# A nanobody against the pilin assembly protein TrbC

The starting design is a 113-residue nanobody that sits against TrbC, a type-F conjugative transfer system pilin assembly protein from Gammaproteobacteria.

Target sequence: MKKLFLAILISLSTSFSYADNETESLNMEQNKNELAYFLSSSIPEKTLASLIKAAENQGVPVYFNGLIDDSVDKTAKYMLYLVQKYKIQGVEIDPNRFEYYGVKAVPALVKRCGEAFDIIYGSGSILQSLSIIDSEGDCRYEK

Starting nanobody: QVQLQESGGGLVQAGGSLRLSCAASGNISSTYYMGWYRQAPGKEREFVAAIASSGSAEYADSVKGRFTISRDNAKNTVYLQMNSLKPEDTAVYYCASGLVGYWGQGTQVTVSS

Structure prediction before any mutation:
């Protein structure tokens, strides 16, 4: 009895570890609830680092649309510099999320709740933006 | 949070080869770019190679023609084939999600002359 349950639990744990890795944007179809913070290297360095750090403190992933001058090398060097100088963990690059949410400007905060999402533009804090979404947005019931 | 686990490091003589692997698991928010960075003792971490989900790859000048990055999107695994290794390639090699998103623990590569 215990041996069978243990084997099932091990198999389920292994399957769970791999189930989230199949699509190029796993959160678009499989996990319909997310927070996402959209930034750009065009934001001045000090402000950019402050915004990334704020998102990190709230556990919100940060996304860039693309590369600096279409150069991986330039982008990597700049991001390494920011990580070292400001002690941030860095960002992801995901043009598919920008397109899916129709992000027109940065900074932008998105809260997705199932088939719907709210987007707020501007330099207000993540907590202020979430407070507005939670009182006025379509996602106000996903607390 | 994404979890990254590097493997394949070791000791090799100059001119030799190693193949590094990096498996990504956990809360994967994006794997559009995956890459390799390295850090030698007393030096800053530097870019080595990156690969997009499309398979498009870019390399630091110091490794072009010697290193090849590849990925298996079904396994969320990225590989670094390192050929014609030089003592200057000695470093801890780190896998990253994004270009500088999240880091693995690193795997030591030592190239003896």
């Amino acid at each position: 009895m215990k041996k069978l349950f243990l084997a099932i639990l091990i198999s389920l744990s292994t399957s769970f570890s791999y189930a989230d890795n199949e699509t190029e944007s796993l959160n678009m179809e499989q996990n319909k609830n997310e927070l996402a913070y959209f930034l750009s290297s065009s934001i001045p360095e000090k402000t950019l680092a402050s915004l990334i750090k704020a998102a990190e403190n709230q556990g919100v992933p940060v996304y860039f649309n693309g590369l600096i001058d279409d150069s991986v090398d330039k982008t990597a060097k700049y991001m390494l510099y920011l990580v070292q100088k400001y002690k941030i963990q860095g960002v992801e690059i995901d043009p598919n999320r920008f397109e899916y949410y129709g992000v027109k400007a940065v900074p932008a905060l998105v809260k997705r709740c199932g088939e719907a999402f709210d987007i707020i533009y501007g330099s207000g804090s993540i907590l202020q933006s979430l407070s507005i979404i939670d009182s006025e947005g379509d996602c106000r019931y996903e607390k | 949070q994404v979890q990254l686990q590097e493997s394949g490091g070791g000791l090799v003589q100059a001119g030799g080869s190693l193949r590094l692997s990096c498996a990504a698991s956990g809360n994967i928010s994006s794997t559009y770019y995956m890459g390799w960075y390295r850090q030698a003792p007393g030096k800053e971490r530097e870019f080595v190679a990156a690969i997009a989900s499309s398979g498009s790859a870019e390399y630091a000048d110091s490794v072009k023609g010697r290193f090849t990055i590849s990925r298996d999107n079904a396994k969320n695994t990225v590989y670094l084939q390192m050929n014609s290794l030089k003592p200057e390639d000695t470093a801890v090699y780190y896998c990253a999600s994004g270009l500088v998103g999240y880091w693995g623990q690193g795997t030591q590569v030592t190239v003896s002359s």

Residues are numbered sequentially along each chain, not by an antibody scheme. Every structure and every change in binding described here is computed, not measured.

The binder's framework residues Tyr37, Arg45, Phe47 and Trp103 cover a target helix bearing Val72, Ala76 and Leu80. In CDR3, Leu99 and Val100 lean on the same helix, while Ser97 and Gly98 hydrogen-bond to Glu92 in a target loop. CDR1 meets the target's Leu67 and the stretch from Glu92 to Arg97, and CDR2 reaches its Val72.

Each mutant carries one substitution and is compared with the incumbent, the best design up to that point.

## CDR1 and CDR2

What is your best estimate: does Tyr32→Asn strengthen, weaken or preserve binding?

Prediction: Preserves it, by this estimate. Asparagine rests against the target's Pro95 as tyrosine does, although the backbone of binder Ser29 loses its hydrogen bond to target Arg97. This CDR1 contact apparently does not need an aromatic ring. The starting design remains the incumbent.

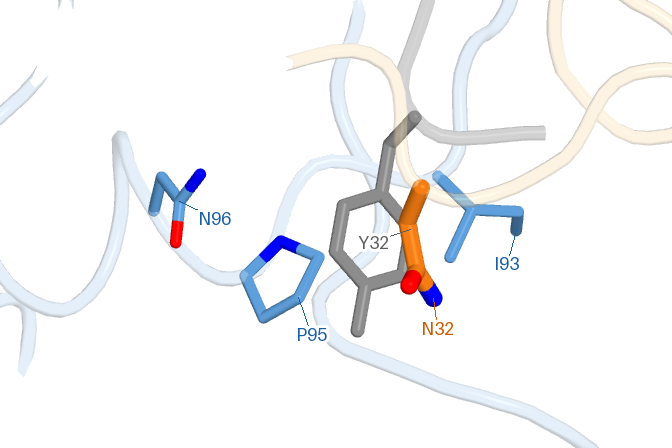
Tyr32→Asn beside target Ile93, Pro95 and Asn96, with the old side chain in gray, the new one in orange and target residues in blue. Here and below, any dashes link polar atoms that lie close in one sampled model; only those that persist from model to model count as bonds in the text.

Does Ala50→Asp affect how the nanobody binds the target?

Prediction: It seems to: binding weakens. This CDR2 alanine only grazes the target's Val72, whereas aspartate presses against it. A carboxylate is costly to strip of water and gets little back from valine, which may explain the loss. Binder Ser29 also lets go of target Arg97, and binder Val100 of target Val83. Alanine stays.

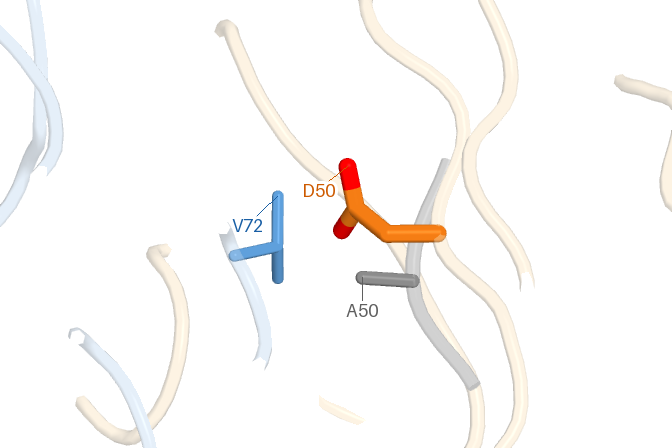
Ala50→Asp beside target Val72.

True or false: compared with the incumbent, Tyr33→Ala changes binding very little.

Prediction: False; binding deteriorates sharply. In CDR1, the tyrosine lies against the target's Leu67 and Ile93. The mutant cannot be placed reliably on the target, so its contacts are unknown. A methyl group is probably too small to cover this hydrophobic patch, and the substitution is dropped.

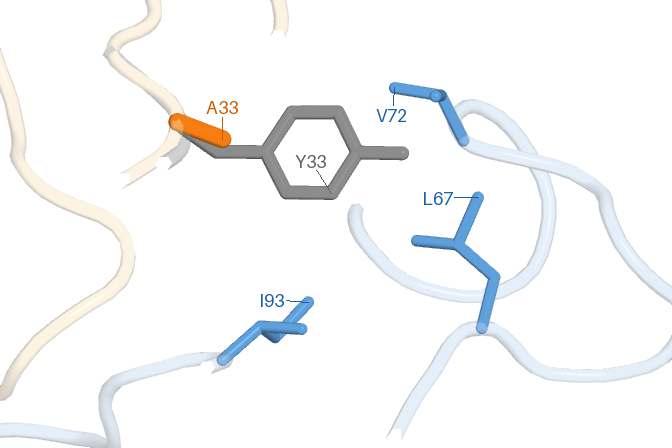
Tyr33→Ala, with the mutant laid onto the earlier design's pose, near target Leu67, Val72 and Ile93.

Would you expect Ile28→Thr to strengthen, weaken or preserve binding?

Prediction: Preserves it. This CDR1 isoleucine has no consistent partner, and threonine merely brushes the target's Gln30. Elsewhere, binder Ser29 gains a hydrogen bond to target Asn31, and binder Gly101 and Tyr102 engage target Gly90, without a net benefit. The position looks peripheral, and the incumbent stands.

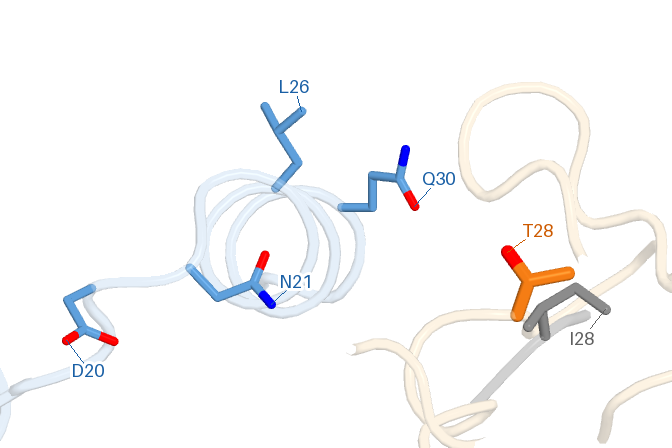
Ile28→Thr near target Asp20, Asn21, Leu26 and Gln30.

## CDR3 and its neighbour in CDR1

Tell me whether Val100→Gly affects binding.

Prediction: It seems to: binding improves, and the mutant becomes the incumbent. The CDR3 valine sits against the target's Met79, Leu80 and Val83, while glycine hardly reaches Met79 and Val83. The nanobody shifts, binder Gly101 forms a backbone-to-backbone hydrogen bond with target Gly90, and binder Tyr102 settles against that same residue.

Those Gly90 contacts also appear with Ile28→Thr, so they are unlikely to be the whole explanation. Removing a branched side chain may let CDR3 fit more comfortably between the target's helix and loop.

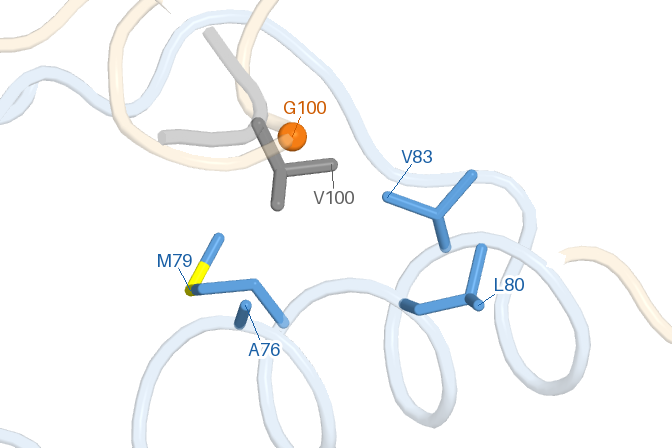
Val100→Gly beside target Ala76, Met79, Leu80 and Val83.

True or false: Tyr33→Phe makes little difference to binding.

Prediction: False; binding deteriorates. Phenylalanine keeps the tyrosine's contacts with target Leu67 and Ile93 and adds Val72. The pose moves, and binder Ser30 trades its hydrogen bond to target Asp94 for contact with Glu92. Since the substitution removes only a hydroxyl, that polar group seems to matter, though no partner for it is evident. Tyrosine is retained.

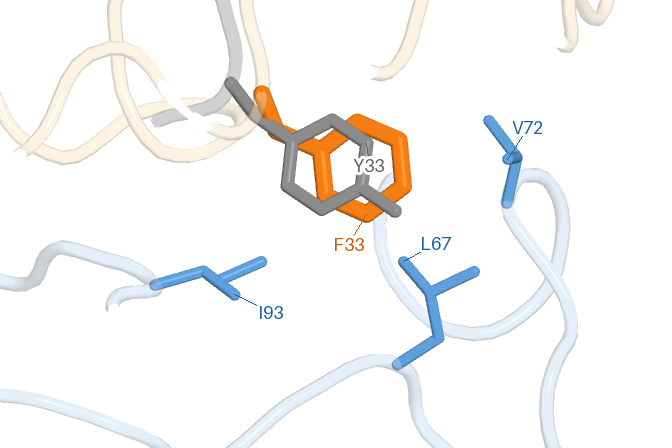
Tyr33→Phe among target Leu67, Val72 and Ile93.

Could you estimate whether Ser97→Arg strengthens, weakens or preserves binding?

Prediction: Preserves it, by this estimate. The CDR3 serine's hydrogen bond to target Glu92 becomes a salt bridge. As the pose shifts, binder Tyr32 meets target Ile93, binder Tyr37 meets target Leu80, and binder Tyr102 bonds to the backbone of target Gly90. However, binder Ser29, Ser30 and Gly98 lose their hydrogen bonds to target Arg97, Asp94 and Glu92, respectively. Gains and losses plausibly cancel, and serine stays.

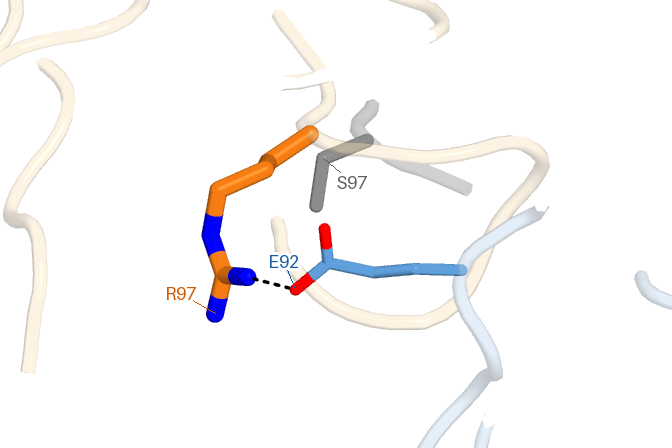
Ser97→Arg beside target Glu92.

Does Gly98→Val have an effect on binding?

Prediction: It seems to: binding weakens, so glycine is kept. Valine contacts the target's Val72, but the backbone hydrogen bond that this CDR3 glycine makes to target Glu92 disappears. The displaced nanobody picks up contacts with target Asp73, Met79 and Ile93, while losing its CDR1 hydrogen bonds to target Asp94 and Arg97 and the contact between its Arg45 and target Leu80. A branched side chain probably keeps the backbone from the position that Glu92 requires.

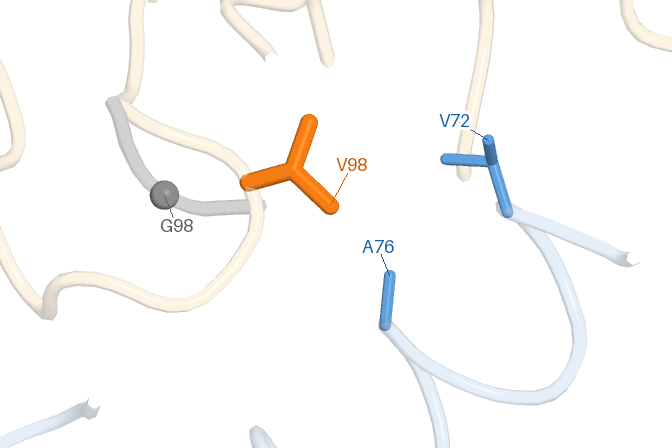
Gly98→Val, with the old binder laid onto the new pose, near target Val72 and Ala76.

True or false: relative to the incumbent, Gly101→Ala leaves binding nearly unchanged.

Prediction: False; binding improves, and this mutant takes over as incumbent. The CDR3 glycine's backbone bond to target Gly90 gives way to alanine nestling against target Val91 and Glu92. In the shifted pose, binder Ser29 leaves target Arg97 for Pro61, Tyr63 and Glu92. Binder Tyr33 loses target Leu67, and binder Arg45 loses target Leu80. The added methyl may fill a small space along the target loop and steady CDR3.

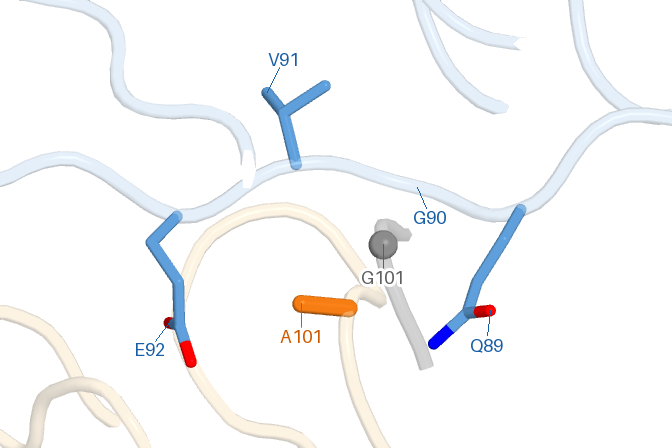
Gly101→Ala along target Gln89, Gly90, Val91 and Glu92.

By your best estimate, does Gly98→Thr strengthen, weaken or preserve binding?

Prediction: Weakens it greatly. Threonine forfeits the backbone hydrogen bond to target Glu92 and only skims target Val72 and Ala76. Binder Tyr33 regains target Leu67, but binder Ser29 loses its new partners. Threonine and valine both branch close to the backbone, which suggests a problem of shape that polarity does not fix. Glycine stays.

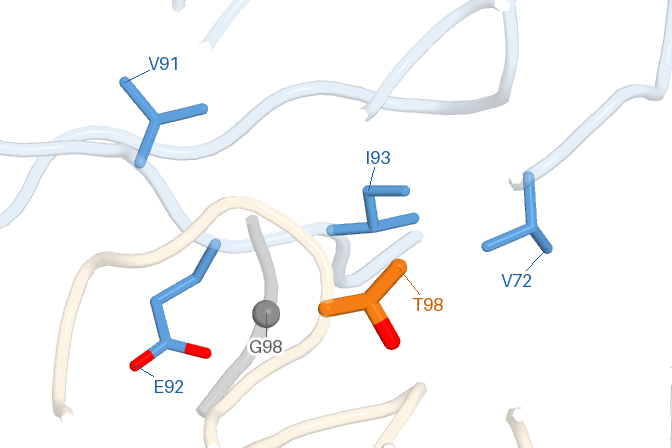
Gly98→Thr near target Val72, Val91, Glu92 and Ile93.

Tell me whether Leu99→Phe alters binding.

Prediction: It seems to: binding improves, making this mutant the incumbent. The CDR3 leucine occupies a pocket lined by the target's Phe64, Thr75, Ala76, Met79, Val91 and Ile93. Phenylalanine exchanges side-chain contact with Phe64 and Val91 for Leu67 and Val72, keeping the rest along with the backbone hydrogen bond to Val91.

Binder Tyr33 and Arg45 recover target Leu67 and Leu80, while binder Ser29 parts from target Pro61, Tyr63 and Glu92. The broader ring likely fills this largely nonpolar pocket better.

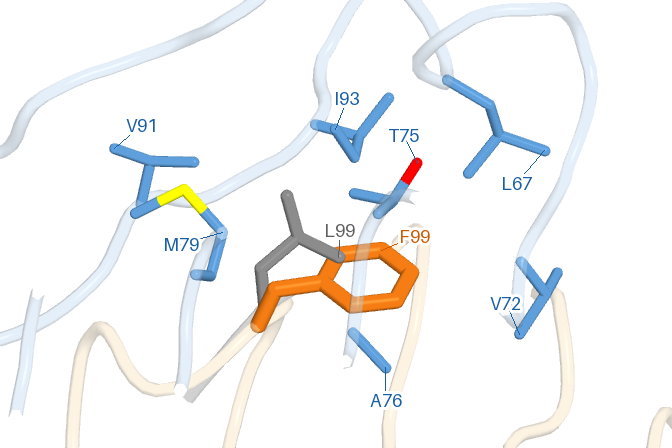
Leu99→Phe among target Leu67, Val72, Thr75, Ala76, Met79, Val91 and Ile93.

## Around the target's Val72

True or false: Glu58→Asn changes binding very little.

Prediction: True. Both side chains at this CDR2 position lie against the target's Val72, although binder Phe47 loses touch with that valine in the mutant. The negative charge appears dispensable, but removing it brings no clear gain, and the incumbent holds.

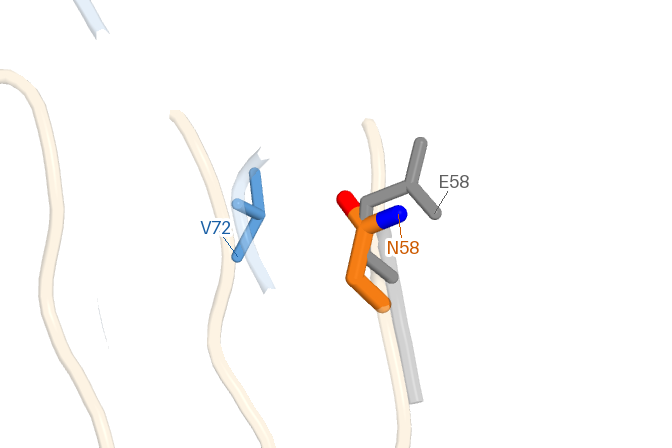
Glu58→Asn beside target Val72.

With CDR3 now altered further, would Tyr33→Phe strengthen, weaken or preserve binding?

Prediction: Weakens it, by a wide margin. Both rings touch the target's Leu67, Val72 and Ile93, so the contacts do not explain the drop. The result again points to a role for the hydroxyl, and tyrosine remains.

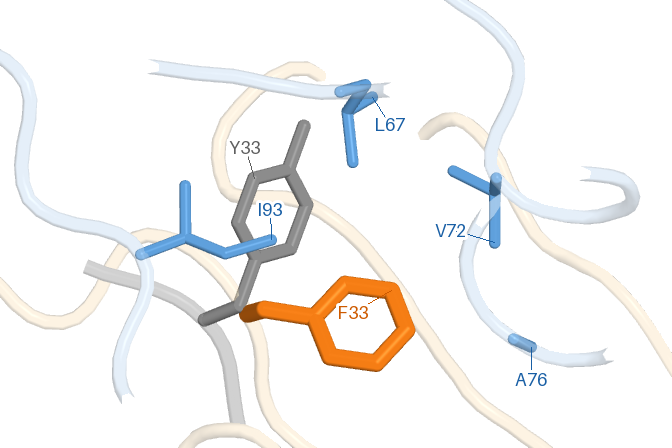
Tyr33→Phe near target Leu67, Val72, Ala76 and Ile93.

Does Tyr33→Lys affect binding to the target?

Prediction: It seems to: binding weakens severely. The pose shifts, and lysine abandons the tyrosine's contacts with target Leu67 and Ile93, making only glancing contact with Val72 and Glu92. A flexible, charged chain is presumably a poor substitute for a flat ring on this patch. The mutant is set aside.

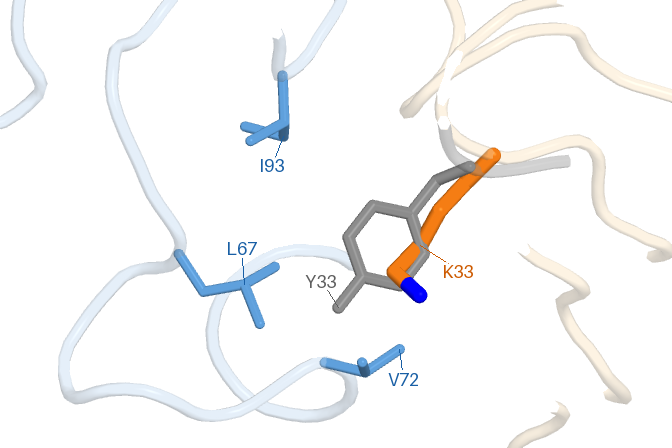
Tyr33→Lys near target Leu67, Val72 and Ile93.

True or false: compared with the incumbent, Tyr33→His changes binding very little.

Prediction: True. Histidine gives up target Val72 but holds Leu67 and Ile93, and binder Tyr32 gains contact with target Asp94 and Asn96. Like tyrosine, and unlike alanine, phenylalanine or lysine, histidine combines a ring with polar atoms, which may be what the site prefers. With no clear improvement, the incumbent keeps its place.

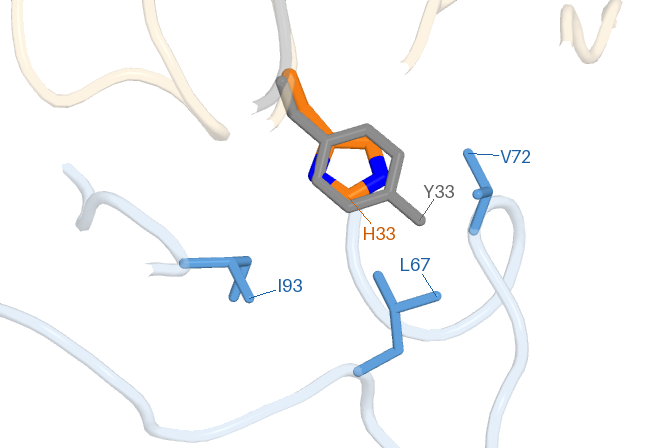
Tyr33→His near target Leu67, Val72 and Ile93.

## The interface as a whole

The best design carries Val100→Gly, Gly101→Ala and Leu99→Phe, all in CDR3. It is predicted to bind far better than the starting nanobody, and its interface is modelled with confidence.

Final sequence: QVQLQESGGGLVQAGGSLRLSCAASGNISSTYYMGWYRQAPGKEREFVAAIASSGSAEYADSVKGRFTISRDNAKNTVYLQMNSLKPEDTAVYYCASGFGAYWGQGTQVTVSS

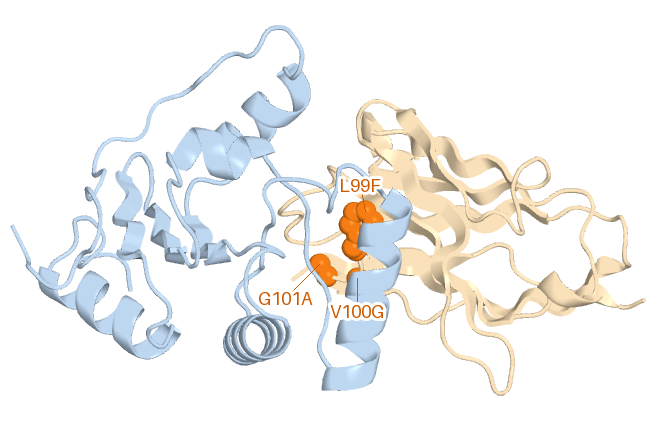
The whole final complex, with the target in pale blue, the binder in pale orange and the side chains that differ from the start as orange spheres.

The predictions favor a large hydrophobic side chain at binder position 99, with small residues around it. Phe99 fits between the target's helix and its Leu67 and Ile93. The backbones of binder Gly98, Phe99 and Gly100 bond to target Glu92, Val91 and Gly90, respectively, and binder Ala101 rests against that loop. Serine or arginine at binder position 97 can engage target Glu92.

Binder position 33 does best in the predictions with a polar ring, either tyrosine or histidine, over target Leu67 and Ile93. The framework supplies further nonpolar contact: Phe47 covers target Val72 and Ala76, while Tyr37, Arg45 and Trp103 cover target Leu80. Binder positions 28, 32 and 58 tolerate the smaller polar residues tried.

The predictions argue against branched side chains at binder position 98, valine at 100, aspartate at 50, and alanine, phenylalanine or lysine at 33.